Side-chain swaps in a minibinder against a YceI family protein

The target was a YceI family protein from a Xanthomonadales bacterium.

Target sequence: MGNRHWQILAGSVLALALTGTATAADHRVSEEDSTLAFSGKVDGEAFDGQFHRFYGQIRFDADDLAKTHFAIDIETGSVDTDSSERDEALATPEWFNSALFPAARFEAEGARVDGDGYRSDGQLTIRGRPRPVSLHYALSEDGSRLRGSARLNRIDWGLGGDDWADDEMVAHAVEVRVDVQLR

Starting binder: EEYTEEEKEAIRKLNLAWLEARKDGNFEEFKKIVGDEDALNERVKKGKFNKEVGKMFKSLLKEMEKLEEEEKK

The two are predicted to dock like this:
């Protein structure tokens, strides 16, 4: 009676792919399978834009919201409003000043429950100017995606310079929308 | 806006190095250019950067240190 007992070892080896606390608690984000979009108004007409390059880290801790953390950098030169003339204007010193400040940056610590989702109060830095911004967001059921929004007043960063300081042609309000894959 | 040409070049160089470091998670080149907090404080004191720019780069240096501490774990 000869028996050969093949142990199934493949499952055990594959199960050892630990991602560490940074992967379990910290997520990498980028423009891959993700969007960072905004809307503004010119002469009463809405227009949409997006940033094609952004990256950073998001930690979301449902068991301890105080440990939630955002650190996102956004390449301002990657702006795309489907108008090359508008995109060129946005890079100028009166707007993003992308030559000197190629990145905008969002940072936040902590979260709190806000309706069916969450809110994190943080700082958005544009043109080297940090200003308070609140992000309102929810996670997908499996925790793999974060969808959120923020409402900005562009004048808080001096976006538009003296020529566009009032809201007659370019509205002060900017709506931001994010839909990011958490990796 | 009211930056000298030397300040503009320094600002541009540091911000671009920061962006490259954020893309790939490797801060070695940014460290070479910015130095540490003491070196940055000296540049501000000596007028190499205005105060607003110095504050911005101190914030970036602190974020780098936080990200590097997370990677050590």
């Amino acid at each position: 009676m000869g028996n050969r007992h093949w142990q199934i070892l493949a499952g055990s080896v594959l199960a050892l792919a630990l991602t560490g606390t940074a992967t379990a608690a910290d997520h990498r984000v980028s423009e891959e399978d993700s969007t960072l979009a905004f809307s503004g108004k010119v002469d009463g007409e809405a227009f949409d834009g997006q940033f094609h390059r952004f990256y950073g880290q998001i930690r979301f801790d449902a068991d301890d919201l105080a440990k939630t953390h955002f650190a996102i950098d956004i390449e301002t030169g990657s702006v795309d409003t489907d108008s090359s003339e508008r995109d060129e204007a946005l890079a100028t010193p009166e707007w993003f000043n992308s030559a000197l400040f190629p990145a905008a940056r969002f940072e936040a610590e902590g979260a709190r429950v806000d309706g069916d989702g969450y809110r994190s109060d943080g700082q958005l830095t544009i043109r080297g100017r940090p200003r308070p911004v609140s992000l309102h967001y929810a996670l997908s059921e499996d925790g793999s995606r974060l969808r959120g929004s923020a409402r900005l007043n562009r004048i808080d960063w001096g976006l538009g310079g003296d020529d566009w300081a009032d809201d007659e042609m370019v509205a002060h309000a900017v709506e931001v929308r994010v839909d990011v894959q958490l990796r | 806006e009211e930056y000298t040409e030397e300040e503009k070049e320094a600002i541009r160089k540091l911000n671009l190095a920061w962006l490259e470091a954020r893309k790939d998670g490797n801060f070695e080149e940014f460290k070479k250019i910015v130095g540490d907090e003491d070196a940055l404080n000296e540049r501000v004191k000596k007028g190499k950067f205005n105060k607003e720019v110095g504050k911005m780069f101190k914030s970036l240096l602190k974020e780098m240190e936080k990200l590097e501490e997370e990677e050590k774990k």

All structures and binding outcomes here were computed, and none was measured in an assay.

The first trial made the swap E1->K at the binder's N-terminus, where the glutamate had no lasting contact with the target. Predicted binding held steady. The lysine found no partner either, which probably explained why reversing the charge mattered little. The starting design remained the incumbent, the best so far and the basis for the next trial.

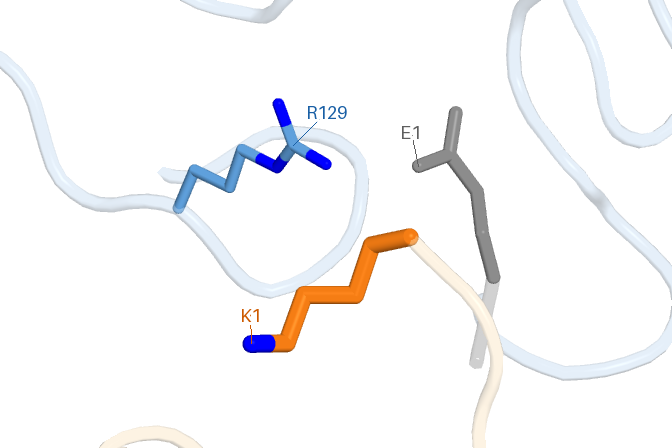
E1->K near target R129, with the old binder laid onto the new pose, the old side chain gray, the new one orange and target residues blue. Throughout, dashed lines are the polar contacts of just the one model drawn; the text follows the consensus of the predictions, so the two can differ.

In the second trial, L60->V replaced a leucine in the binder's fourth helix that lay against target R105. The variant was expected to bind far less tightly than the incumbent. It could not be placed reliably on the target. Valine, shorter and branched close to the backbone, may have both fallen short of R105 and strained the helix.

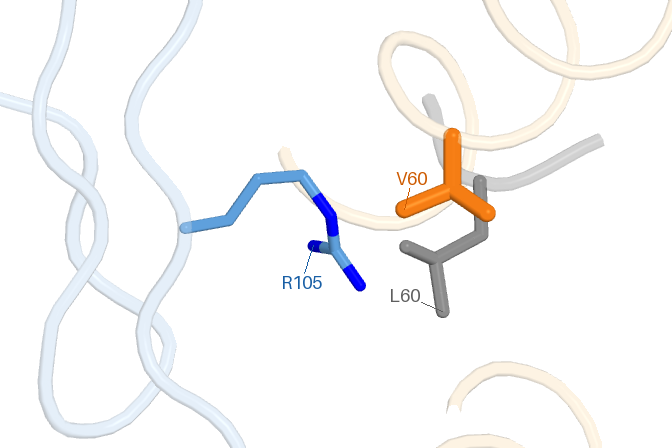
L60->V beside target R105.

The third trial, K66->R, changed a lysine further along that helix, which rested on target H69 and formed a salt bridge with target E109. The swap made for a far better binder in the prediction and was carried forward. The arginine still lay against H69, but also hydrogen-bonded to it and paired with target D26 in place of E109. Its broad guanidinium group apparently served both partners at once. Elsewhere, binder E52, K55 and M56 gained contacts with target R131, P130 and T125, respectively, although binder S59 lost a hydrogen bond to target R105.

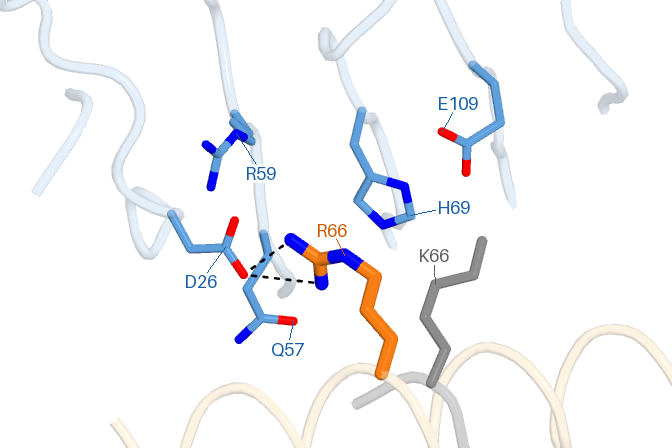
K66->R among target D26, Q57, R59, H69 and E109.

In the fourth trial, N15->I replaced a first-helix asparagine that hydrogen-bonded to the backbone of target L100 and touched target P102. The binder bearing it was predicted to fall far behind the incumbent. Isoleucine nestled against target F101 and P102 but could not form the hydrogen bond, and binder R22 also lost its bond to target Q57. Added nonpolar contact seemed a poor exchange for a directional link to the loop's backbone.

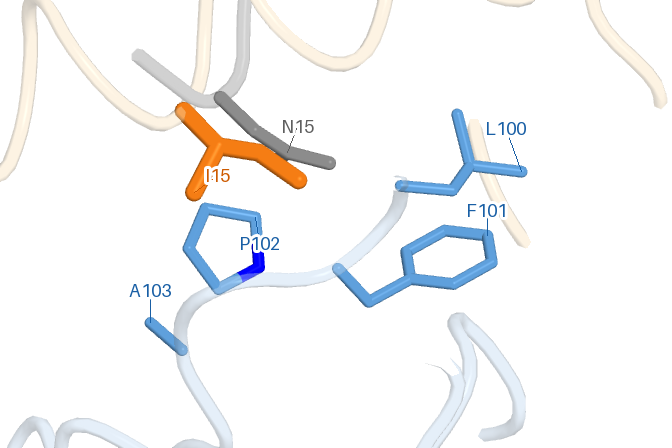
N15->I at the target segment L100, F101, P102 and A103.

The fifth trial combined A39->S, K45->E, F49->L and R66->K. Of the old residues, only R66 consistently engaged the target, at D26 and H69. The binding outlook was likely negative. The restored lysine merely grazed target H69 and E109, the other new residues made no lasting contact, and binder E52 lost its salt bridge to target R131. Removing the arginine was a plausible cause, but this trial could not separate it from the other swaps.

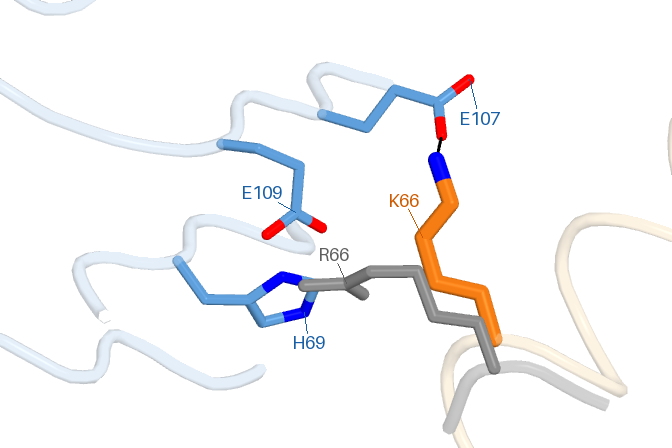
R66->K near target H69, E107 and E109, with the old binder laid onto the new pose.

The sixth trial, E63->T, shortened a fourth-helix glutamate that hydrogen-bonded to target H69 and lay against target A71 and R105. Modelled binding worsened. Threonine turned to target E107, touching it and forming a hydrogen bond, while binder R66 lost its salt bridge to target D26. Although binder S59 regained its bond to R105, the longer glutamate seemed better able to support the polar network around H69.

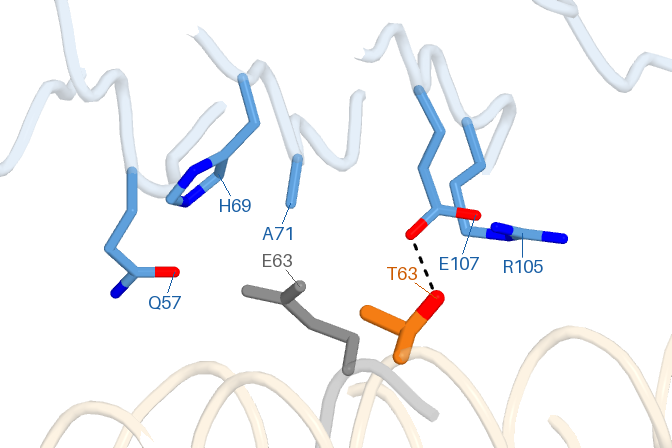
E63->T among target Q57, H69, A71, R105 and E107.

The seventh trial brought together N15->T, R22->F, M56->P and L67->F. In the incumbent, N15 held the target's L100 backbone, while R22 lay on target Y55, hydrogen-bonded to Q57 and the A71 backbone, and paired with D73. Binder M56 touched target F101 and T125, and binder L67 touched target Q57. The variant was expected to bind much more weakly, and no dependable complex emerged. Lost polar contacts and a proline within a helix were both credible causes, but no single swap could be blamed.

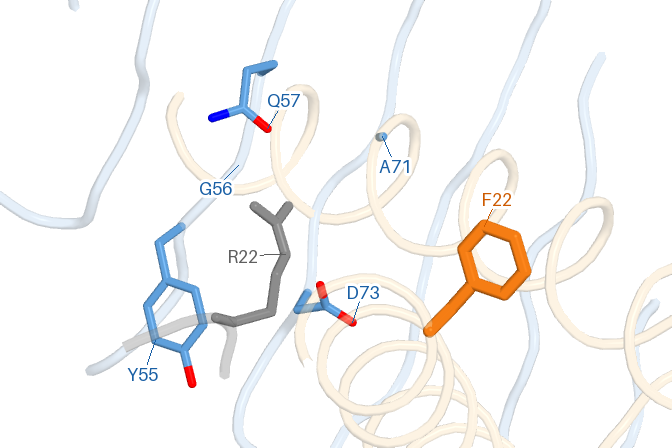
R22->F near target Y55, G56, Q57, A71 and D73, with the variant laid onto the earlier design's pose.

In the eighth trial, K23->R exchanged a first-helix lysine that formed a salt bridge with target E75. By prediction, this left an essentially unchanged binder, and the incumbent stayed. Arginine kept the salt bridge and leaned on target Y55, but also sat near the positive charge of target R53. The extra contact and the repulsion may have offset each other.

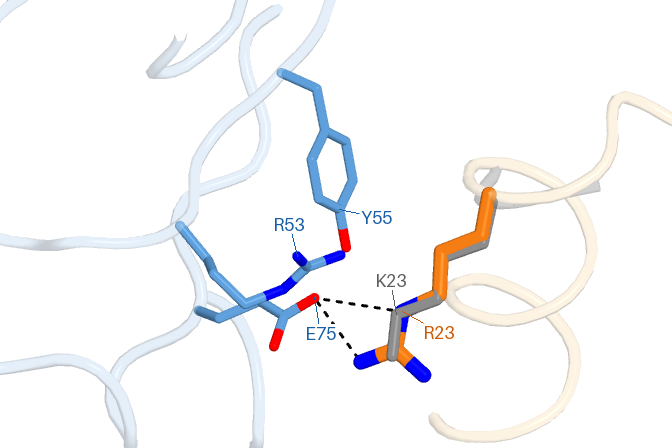
K23->R beside target R53, Y55 and E75.

The ninth trial combined R12->K, R22->V, K55->A and L60->M. Binder R12 had only brushed target A99 and L100, whereas R22 had engaged target Y55, Q57, A71 and D73. Binder K55 had rested on target P130, and L60 on target R105. The binder bearing these swaps outperformed the incumbent in the prediction and succeeded it. K12 remained peripheral, V22 kept only the contact with Y55, and A55 had no steady partner. M60 still lay against R105, to which binder S59 again hydrogen-bonded. The contacts did not readily explain the gain, and no swap could be credited alone. Still, the polar bonds of R22 seemed dispensable in this combination, and a long, flexible methionine seemed acceptable where valine had not been.

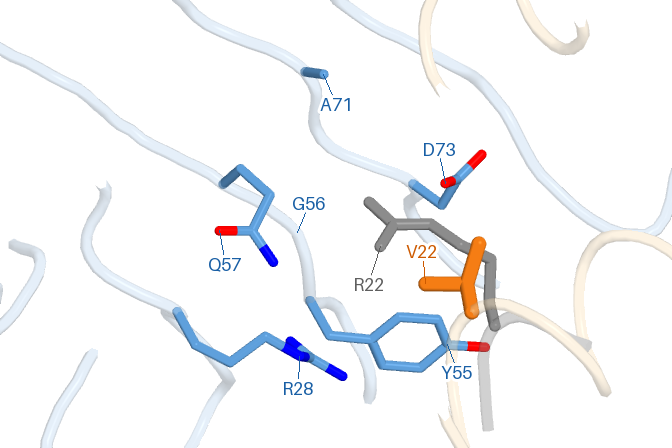
R22->V among target R28, Y55, G56, Q57, A71 and D73.

The tenth trial applied K23->R to the new incumbent, whose lysine lay on target Y55 and paired with E75, close to R53. This time the binding outlook was strongly negative, with no trustworthy placement on the target. The contacts left unexplained why a previously neutral swap fared so differently. Its effect may have depended on the intervening changes, which included the neighboring binder position 22.

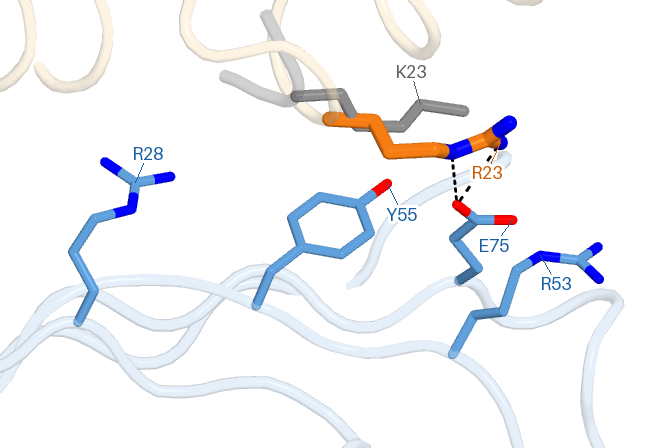
K23->R near target R28, R53, Y55 and E75.

The eleventh trial made W18->R, K23->P, L67->Q and E70->H together. Binder W18 had hydrogen-bonded to target D73, K23 had engaged target Y55 and E75, L67 had touched target Q57, and E70 had sat near the like-charged target D26. Predicted binding worsened sharply, and the arrangement of the complex was uncertain. Proline removed the charge that paired with E75 and may have distorted the first helix, though the other swaps could also have contributed.

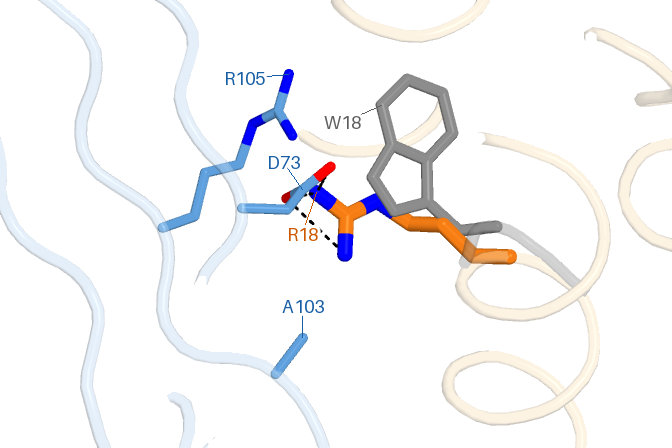
W18->R near target D73, A103 and R105.

The twelfth trial returned to N15->I, with the asparagine still bonded to the backbone of target L100 and touching P102. The variant was expected to bind far less tightly than the incumbent. Isoleucine spread across target F101, P102 and A103 without replacing the hydrogen bond. Binder L19 also lost contact with target Y55, and binder K23 its salt bridge to target E75. The same result in two backgrounds suggested that the asparagine helped to position the whole first helix.

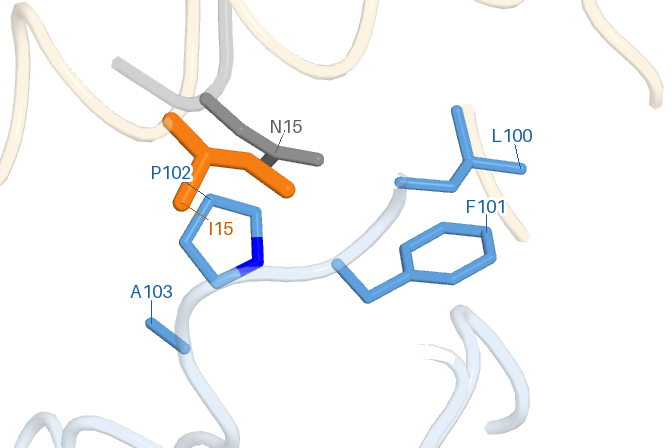
N15->I against target L100, F101, P102 and A103.

In the thirteenth trial, E52->P replaced a fourth-helix glutamate that rested on target P130 and formed a salt bridge with target R131. The calculation made this a worse binder. Proline kept the P130 contact but had no charge to offer R131, which was the likely cost, although its rigid backbone might also have mattered.

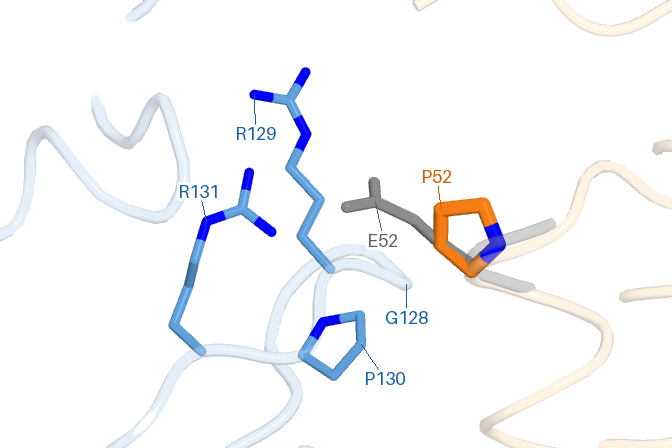
E52->P beside target G128, R129, P130 and R131.

The fourteenth trial, E52->D, shortened the same glutamate, the partner of target P130 and R131. The binder bearing it was predicted to perform like the incumbent, which was retained. Aspartate preserved both interactions and also touched target R129. Taken with the proline result, this suggested that negative charge mattered more here than length.

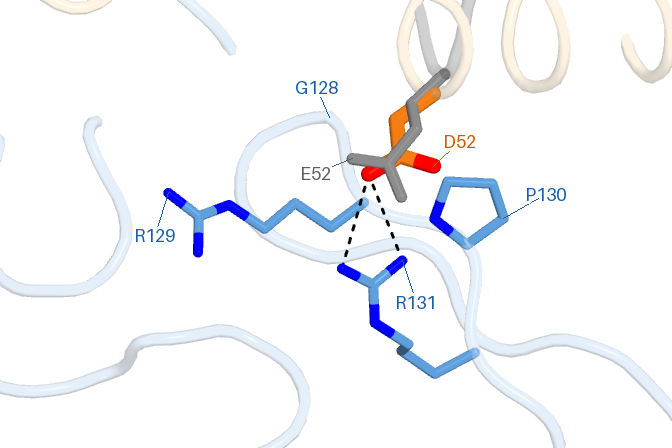
E52->D beside target G128, R129, P130 and R131.

The fifteenth trial made R66->K alone, removing the arginine that paired with target D26 and hydrogen-bonded to target H69. The binding outlook was likely negative. Lysine still rested on H69 but formed neither polar bond. This isolated reversal agreed with the third trial and implied that the arginine's shape and hydrogen-bonding capacity counted, beyond its charge.

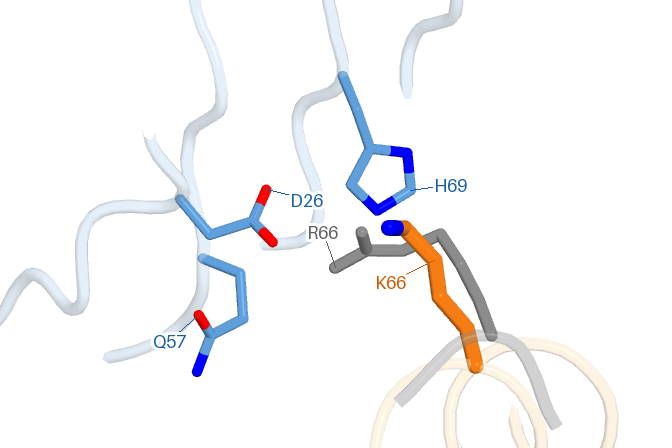
R66->K among target D26, Q57 and H69.

The best design overall came from the ninth trial and carried R12->K, R22->V, K55->A, L60->M and K66->R. It had a confidently modelled interface and was predicted to bind far better than the starting design.

Final binder: EEYTEEEKEAIKKLNLAWLEAVKDGNFEEFKKIVGDEDALNERVKKGKFNKEVGAMFKSMLKEMERLEEEEKK

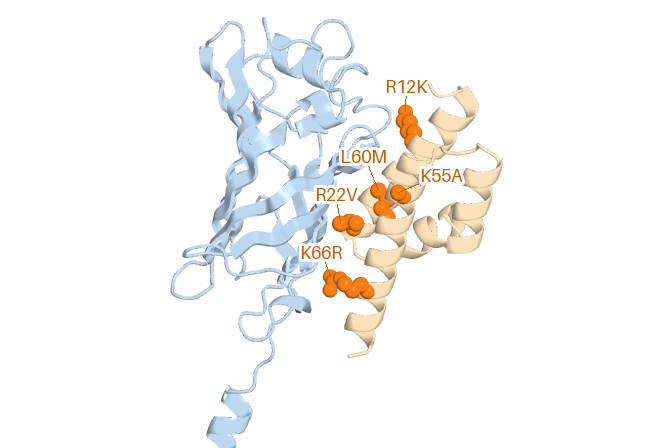
The final complex, with the target pale blue, the binder pale orange and side chains that differ from the start as orange spheres.

The predictions favored a binder that laid its first and fourth helices across the target's strands and the loop from L100 to P102. Their clearest preferences were asparagine at binder position 15, bonded to the target's L100 backbone, and arginine at 66, engaging target D26 and H69. They also favored glutamate at binder 63 for target H69, either acidic residue at 52 for target R131, and leucine or methionine at 60 against target R105. Lysine was the safer choice at 23, opposite target E75. Binder Y3, I11, L19, V53 and M56 supplied nonpolar contact with the loop and W18 bonded to target D73, though none was tested alone.

The predictions disfavored the beta-branched replacements tried at binder positions 15, 60 and 63, lysine at 66, and every variant that put proline into an interface helix. They also cautioned against assuming that a swap tolerated in one design would be tolerated in the next.